# Side-chain variants of a nanobody against an Acuticoccus DUF306 protein

A site that mixes hydrocarbon with charge poses a chemical problem: a binder must exclude water from the nonpolar surface without leaving polar groups buried and unpaired. The site considered here, on a DUF306 domain-containing protein from Acuticoccus, is of this kind, with aromatic, aliphatic, hydroxyl and charged side chains spread over strands and loops.

Target sequence: MRALPILALLLIAGCQSTSRDTLEGSWASDDGVFVATFDNGAFNSRLTGTGETVVADGRYQRDATGLALSWTSIVANERRAAACQFVASNKLTCTPSVGQPFSMTRVV

Starting nanobody (VHH) sequence: EVQLVESGGGLVQAGGSLRLSCAASGFTLSDYVIYWYRQAPGKQRVVVASIDINGLTTYSNSVKGRFTISRDNAKNTVYLQMNSLKPEDTAVYYCARVSPDPSDREKHWGQGTQVTVSS

Here is the predicted structure of the unmutated complex.
Amino acid sequence: MRALPILALLLIAGCQSTSRDTLEGSWASDDGVFVATFDNGAFNSRLTGTGETVVADGRYQRDATGLALSWTSIVANERRAAACQFVASNKLTCTPSVGQPFSMTRVV
Amino acid sequence: EVQLVESGGGLVQAGGSLRLSCAASGFTLSDYVIYWYRQAPGKQRVVVASIDINGLTTYSNSVKGRFTISRDNAKNTVYLQMNSLKPEDTAVYYCARVSPDPSDREKHWGQGTQVTVSS
């Protein structure tokens, strides 16, 4: 009597794998100052080349319309937010609610 | 207004020592990562040393073991102790305030201090 829902899972698995590979990991800022990491909903920033120190700690949300970042700036001791868009598979451009635009390239 | 003022540069013989100072005003220095950079004649400005908000220090390979960065929070000042100086250390030395915060893209530089190592 019970139908097997397993057939629908085969179609979903391929799409999910591709989606996770497009964001997760490390992204170097194009100005060479910081490296951002995206890990399972977490967003952090460290200084390039010197930094084991996380000084921006936050979250990201991704949907069909874009990528939203929110974090606490340890330096400024306040919350910050940005909206980001992929401009290539390996390049993000972000507009913060306060401050200057920034862009990042995936670190391979 | 944010200001960084380097001092302590000068002319020194090879093998000698100098101590550079970077006095900060308009911000709390220990809330930021502070870099020492240097720019040799005709070359790009390059990182020499850094000290982070927790006091962790890093050095370029060319100065490791000879230079020491330190911070005095009460004086809002960062120092670069330079020992065993070589002619290749001749450069203008700059301190800079740098933020890892993605939305803070403005670097703040000092005016620089000249270090010249002879013979």
């Amino acid at each position: 009597m019970r139908a097997l829902p397993i057939l629908a899972l085969l179609l979903i698995a391929g799409c999910q794998s591709t989606s996770r590979d497009t964001l997760e990991g490390s992204w170097a800022s194009d100005d060479g100052v910081f490296v951002a990491t995206f890990d399972n909903g977490a967003f952090n920033s460290r200084l390039t080349g010197t930094g084991e120190t996380v000084v921006a700690d936050g979250r990201y949300q991704r949907d069909a319309t874009g990528l939203a970042l929110s974090w606490t700036s340890i330096v400024a001791n306040e919350r910050r937010a940005a909206a980001c868009q992929f401009v290539a598979s390996n390049k993000l451009t972000c507009t913060p609610s306060v401050g200057q635009p920034f862009s990042m390239t995936r670190v391979v | 207004e944010v200001q960084l003022v380097e001092s302590g540069g000068g002319l020194v013989q090879a093998g000698g020592s100098l101590r550079l100072s970077c006095a900060a005003s308009g911000f709390t220095l220990s809330d930021y990562v502070i870099y020492w950079y240097r720019q040799a004649p005709g070359k790009q400005r390059v990182v020499v040393a850094s000290i982070d908000i927790n006091g962790l220090t890093t050095y370029s390979n060319s100065v490791k073991g000879r230079f020491t960065i330190s911070r005095d929070n009460a004086k809002n000042t960062v120092y670069l102790q330079m020992n065993s100086l070589k002619p290749e250390d001749t450069a203008v030395y700059y301190c800079a305030r740098v933020s890892p915060d993605p939305s803070d893209r403005e670097k703040h530089w000092g005016q620089g201090t000249q270090v010249t190592v002879s013979s």

All structures and binding effects described here are predicted by computation, and none is measured. Residues are numbered sequentially along each chain, without an antibody numbering scheme. Each variant is made from and compared with the reference, meaning the best design up to that point, initially the starting nanobody.

## T58A

The CDR2 mutation T58A is predicted to weaken binding. In the reference, binder T58 rests against target T50. Alanine lacks the hydroxyl and methyl branches of threonine and may be too short to keep this contact, although the variant cannot be placed reliably enough to check. Threonine is kept.

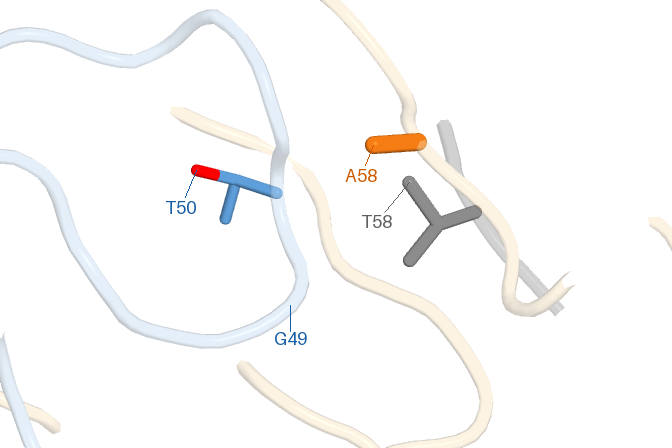
T58A beside target G49 and T50, with the old side chain in gray, the new one in orange and target residues in blue. Only one of the repeated predictions is pictured each time, with dashes for its possible hydrogen bonds; the text follows the consensus of the predictions, so the two can differ.

## E106S

With E106S in CDR3, the nanobody is predicted to bind more weakly. Binder E106 only grazes target Q100, and the serine variant yields no dependable model of the complex. So marginal a contact does not explain the loss. Glutamate is retained.

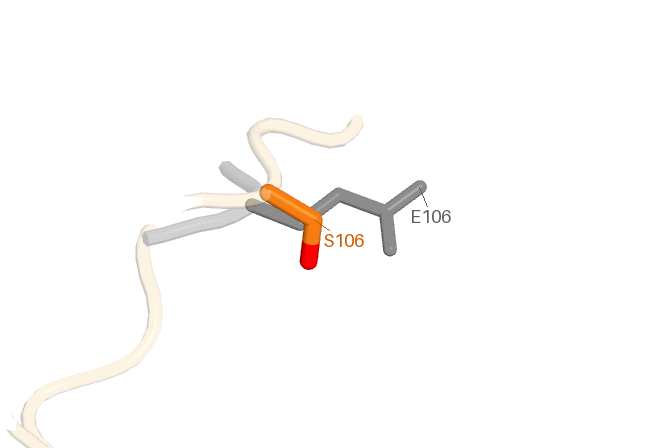
The E106S mutation, with no target residue near enough to be drawn.

## V33I

V33I, in CDR1, leaves predicted binding about the same. Binder V33 lies against target L47, and isoleucine meets the same residue. Both side chains are nonpolar and beta-branched, and the extra carbon brings no evident benefit in this background. The starting design remains the reference.

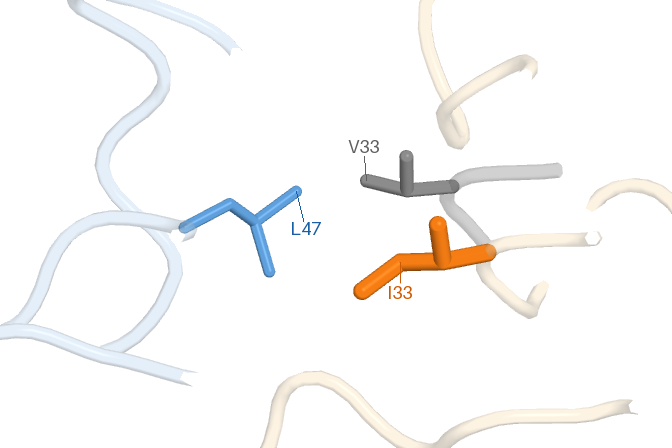
Binder mutation V33I next to target L47.

## S99R

The S99R variant is predicted to bind more weakly than the reference. Binder S99, in CDR3, makes only glancing contact with target V33 and V75, and the position of the arginine variant on the target is uncertain. A long, charged side chain may be hard to accommodate beside these valines. Serine stays.

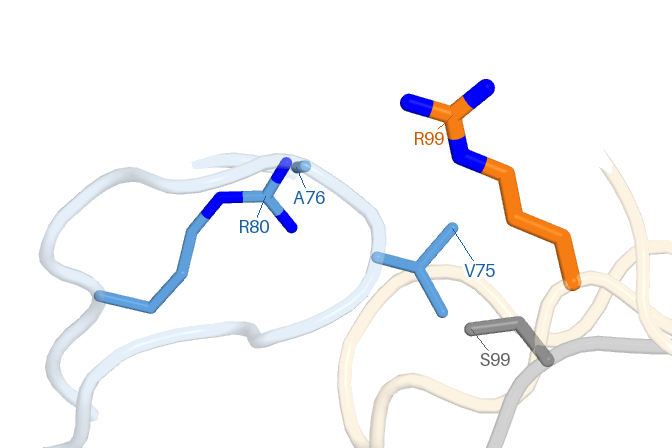
S99R with target V75, A76 and R80.

## S103L

Weaker binding is predicted for S103L in CDR3. Binder S103 sits against target W71 and P96 and hydrogen-bonds to target R80, while its backbone pairs with that of target Q100. No reliable arrangement emerges for the variant. Leucine removes the hydroxyl and adds bulk, which could cost the bond to R80 and push the backbones apart, and it is not kept.

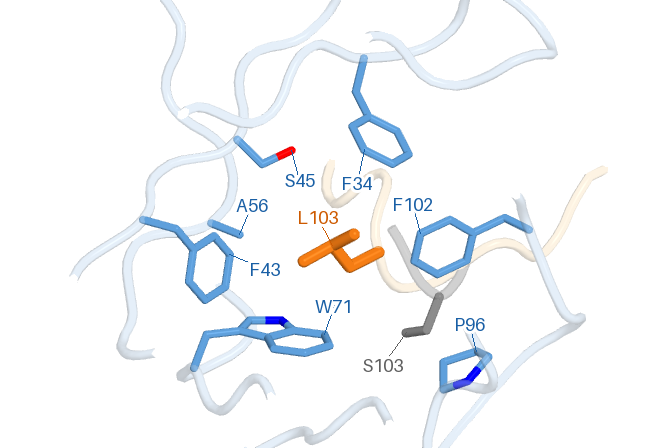
S103L among target residues including F34, W71, P96 and F102.

## P102I

The CDR3 variant P102I is predicted to bind much more tightly. Binder P102 occupies a largely aromatic pocket formed by target F34, A56, W71 and F102. Isoleucine keeps F34, A56 and W71 as neighbors and reaches target F43 in place of F102. Elsewhere, binder T58 parts from target T50, and binder R105 loses its packing against target Q100.

A plausible reading is that a branched aliphatic side chain extends into the pocket better than the compact proline ring, outweighing these losses. Releasing proline's constraint on the backbone may also contribute. P102I is carried forward in the new reference.

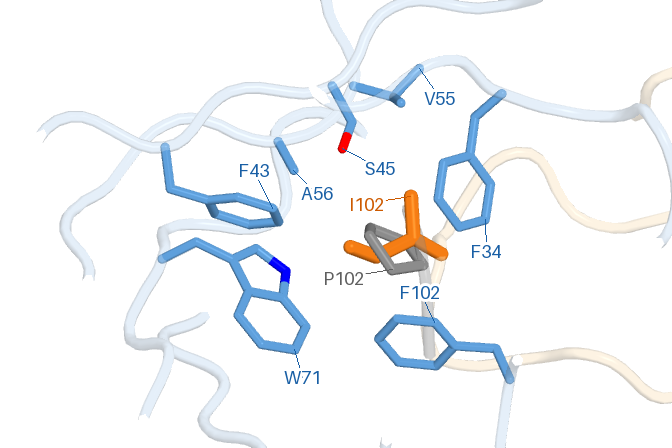
P102I surrounded by target residues including F34, F43, A56, W71 and F102.

## K107Y

K107Y, in CDR3, is predicted to make binding much weaker. Binder K107 forms a salt bridge with target D31, whereas tyrosine touches and hydrogen-bonds to D31 without balancing its charge. Binder S103 gains contact with target F102, and binder R105 with target V33. However, binder V33 and D52 both leave target L47, and D52 loses its hydrogen bond to target T53.

The penalty may reflect both the missing charge pair and the loosening of CDR1 and CDR2. Lysine is retained.

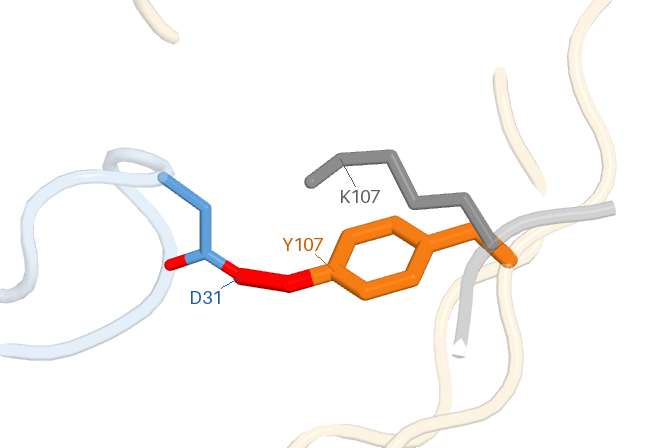
K107Y beside target D31.

## V98Y

The nanobody carrying V98Y in CDR3 is predicted to bind more weakly. Binder V98 makes a nonpolar contact with target V33, which tyrosine preserves while also reaching target D31. The ring may crowd that carboxylate or screen it from water, so a larger contact surface need not be a better one. The reference is unchanged.

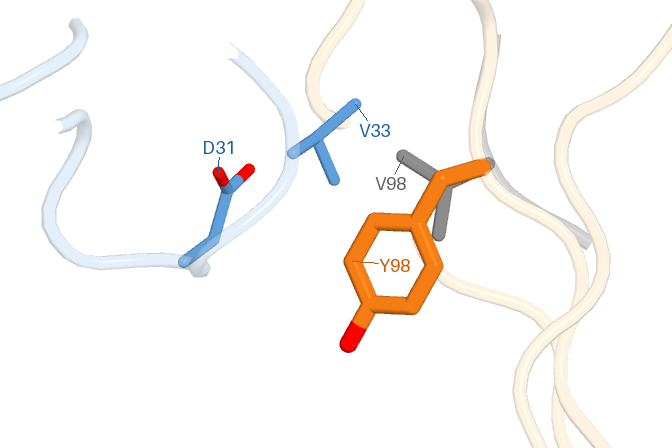
Binder mutation V98Y with target D31 and V33.

## P100M

P100M, in CDR3, weakens predicted binding. Binder P100 lies against target V55 and V75, as does methionine, but binder D52 loses contact with target L47. Since the local partners are the same, proline's advantage may lie in its compact shape and its restraint of the loop. The mutation is not adopted.

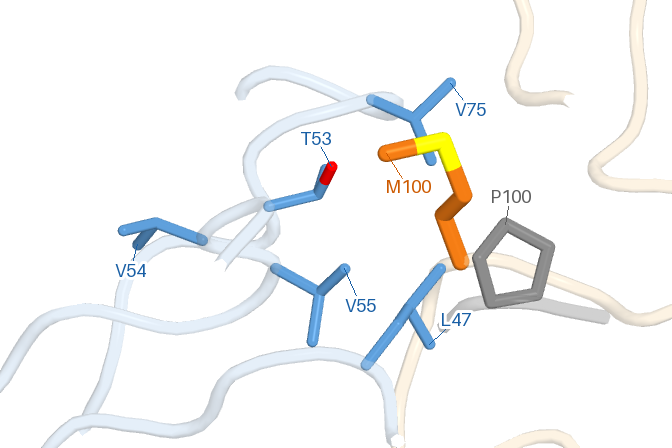
P100M near target L47, T53, V54, V55 and V75.

## V33I on the P102I background

Added to the reference containing P102I, V33I is predicted to tighten binding. Valine and isoleucine at this CDR1 position again both touch target L47. Binder Y35 loses contact with target V33, and binder S103 loses a hydrogen bond to the backbone of target V98, so the contacts alone do not account for the gain.

The same mutation is neutral in the starting design, which suggests that P102I alters the seating of the nanobody enough for the larger side chain to help. V33I+P102I becomes the reference.

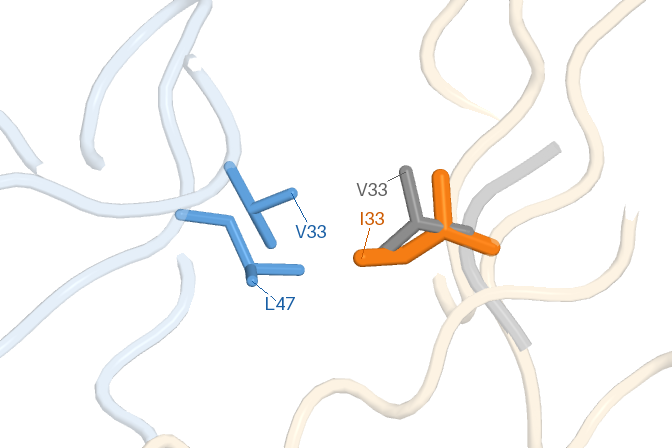
Binder mutation V33I with target V33 and L47.

## R105V

For R105V in CDR3, much weaker binding is predicted. Binder R105 forms a salt bridge with target D31, lies along target F34 and F102, and makes a backbone hydrogen bond with target Q100. The variant has no trustworthy bound model. Valine offers neither the charge nor the reach of arginine, and probably cannot serve the acidic and aromatic partners together. Arginine stays.

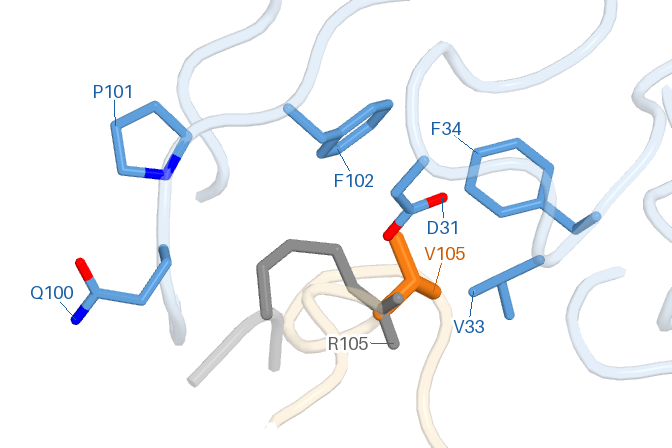
R105V with target residues including D31, F34, Q100 and F102.

## I102L

The I102L variant is predicted to bind about as tightly as the reference. Leucine keeps the contacts of binder I102 with target F34, F43, A56 and W71 and adds target S45 and F102, while binder P100 gains contact with target V55. These additions bring no clear advantage, suggesting that the pocket accepts either branching pattern in a nonpolar side chain of this size. Isoleucine is retained.

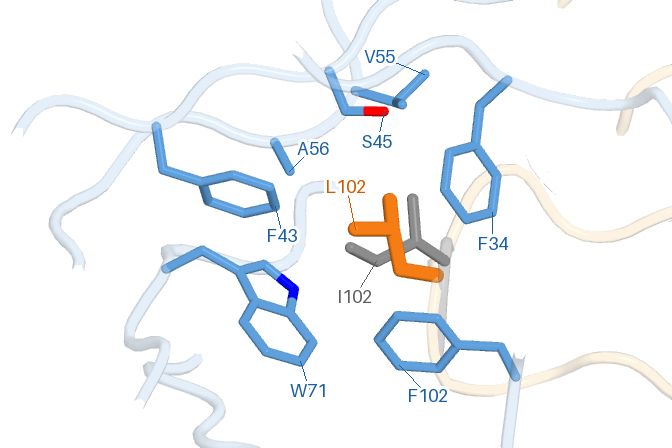
I102L among target F34, F43, S45, V55, A56, W71 and F102.

## I102R

With I102R, the nanobody is predicted to bind far more weakly. Binder I102 is enclosed by target F34, F43, A56 and W71, and the arginine variant cannot be positioned with confidence. None of these residues offers a negative charge, so burying a large guanidinium group would probably cost hydration with too little in return. The reference stands.

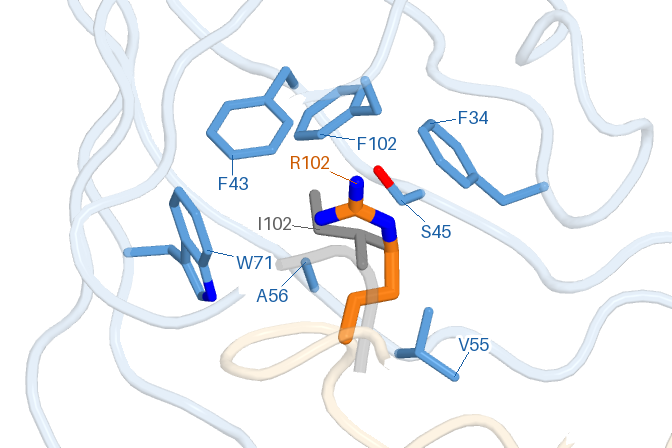
I102R with target residues including F34, F43, A56 and W71.

## R105L

R105L is predicted to weaken binding greatly and is not kept. Leucine could in principle replace some of the contact between binder R105 and target F34 and F102, but it cannot form the salt bridge to target D31. Its actual contacts are unresolved. Together with R105V, this result suggests that nonpolar bulk alone is insufficient here.

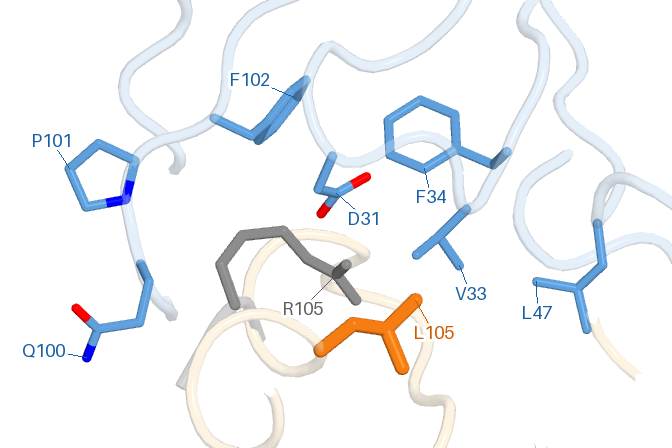
R105L near target residues including D31, F34, Q100 and F102.

## R105E

The charge reversal R105E gives a variant predicted to bind much more weakly. Where binder R105 pairs with target D31, glutamate would bring like charges together and offer less surface to target F34 and F102. Repulsion remains an inference, as no reliable complex is obtained. The neutral replacements also fare poorly, so losing arginine may be enough to explain the result, and R105 stays.

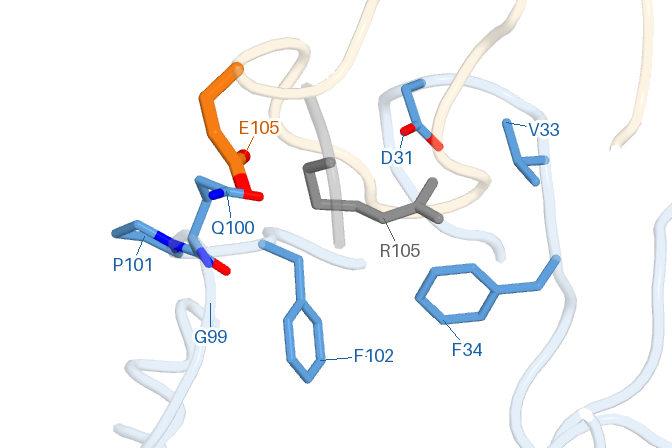
R105E laid onto the earlier design's pose, with target residues including D31, F34, Q100 and F102.

## D101I

With D101I in CDR3, binding is predicted to be far weaker. Binder D101 hydrogen-bonds to target S73 and forms a salt bridge with target R80. Isoleucine can do neither, and the variant's binding geometry is uncertain. The side chain that suits neighboring binder position 102 would probably leave these polar groups without a partner. Aspartate is retained.

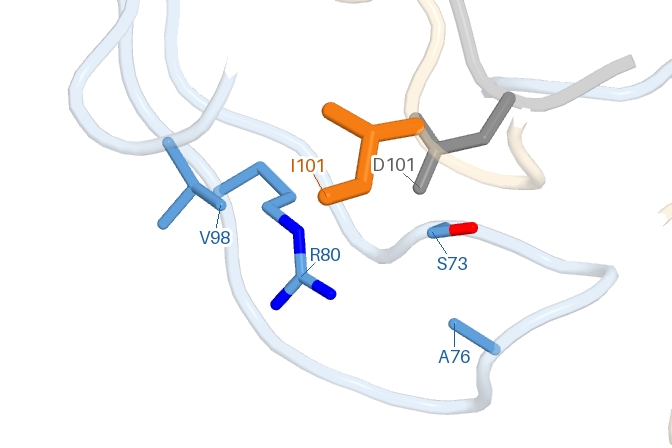
D101I with target S73, A76, R80 and V98.

## I33K

The CDR1 variant I33K is predicted to bind much more weakly. Binder I33 rests against target L47, while the lysine variant settles into no dependable arrangement. Valine and isoleucine both present a compact hydrocarbon surface to that leucine, whereas lysine brings flexibility and a charge that is probably costly to bury. Isoleucine stays.

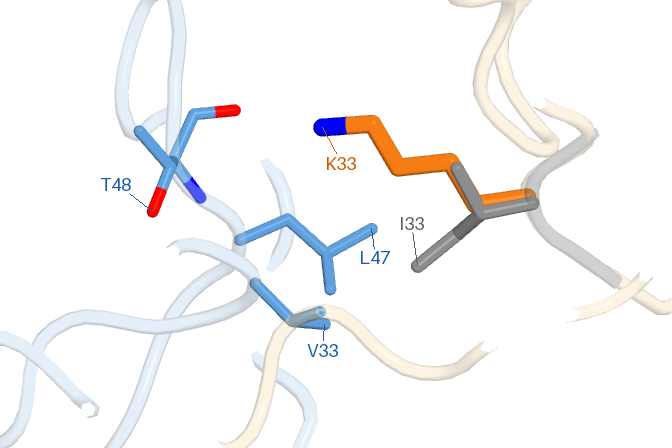
I33K laid onto the earlier design's pose, beside target V33, L47 and T48.

## I102G

I102G yields a nanobody predicted to bind far more weakly. Glycine has no side chain to replace the contacts of binder I102 with target F34, F43, A56 and W71, and where the variant would sit is unclear. It probably leaves the pocket empty and makes CDR3 more flexible. The reference keeps isoleucine.

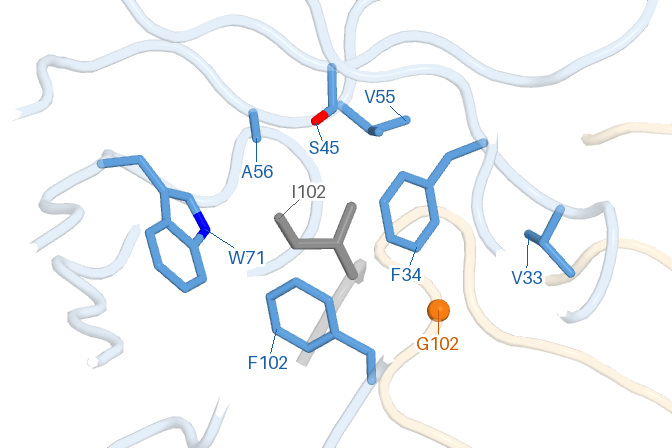
I102G with target residues including F34, A56, W71 and F102.

## P100L

For P100L in CDR3, the prediction is much weaker binding. In the current reference, binder P100 touches target L47 and V75. Leucine keeps both and adds target V55, and binder S103 regains its hydrogen bond to the backbone of target V98. Binder I53, however, separates from target T53.

As with methionine, a larger and more flexible replacement preserves local packing while a CDR2 contact disappears. Proline may therefore shape CDR3 so that both loops can meet the target together. The mutation is not adopted.

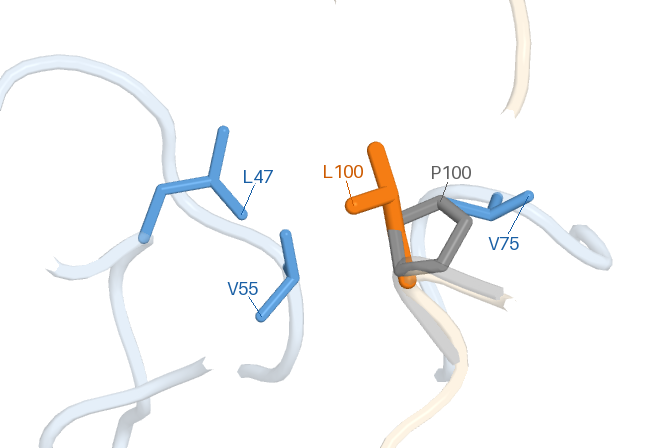
P100L with target L47, V55 and V75.

## V33I+P102I and the preferences of the site

The best design in the series is V33I+P102I. It is predicted to bind much more tightly than the starting nanobody, and its interface is modeled with moderate confidence.

Final nanobody sequence: EVQLVESGGGLVQAGGSLRLSCAASGFTLSDYIIYWYRQAPGKQRVVVASIDINGLTTYSNSVKGRFTISRDNAKNTVYLQMNSLKPEDTAVYYCARVSPDISDREKHWGQGTQVTVSS

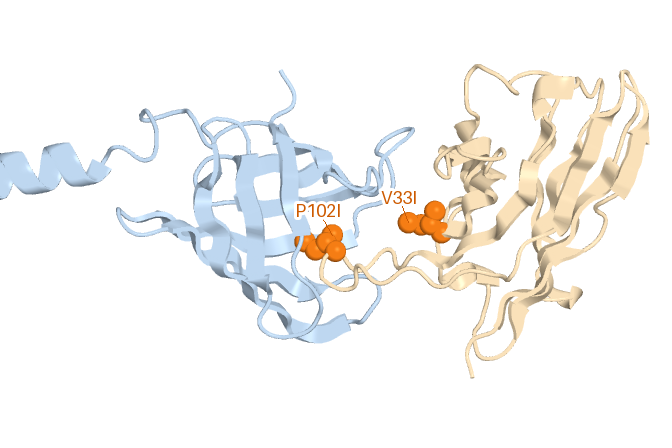
The whole final complex, with the target in pale blue, the binder in pale orange and the side chains of V33I+P102I as orange spheres.

The predictions favor an interface carried mainly by CDR3, with a nonpolar anchor flanked by paired charges. At binder position 102, isoleucine or leucine suits the pocket of target F34, F43, A56 and W71, while proline, glycine and arginine all fare much worse. Around it, the models prefer aspartate at binder position 101 for target S73 and R80, arginine at 105 for target D31, F34 and F102, and lysine over tyrosine at 107, near target D31.

Compact residues are favored in the supporting binder positions: valine at 98, serine at 99 and 103, and proline at 100. In CDR1, position 33 is best served by a branched hydrocarbon against target L47, with isoleucine ahead of valine once binder I102 is present. Binder T58 and E106 also do better than their smaller replacements in the starting background. The changes to avoid, on these predictions, are placing charge against the nonpolar patches, emptying the pocket, removing a salt-bridge partner, and adding bulk that gains local contact while CDR1 or CDR2 loses its hold on the target.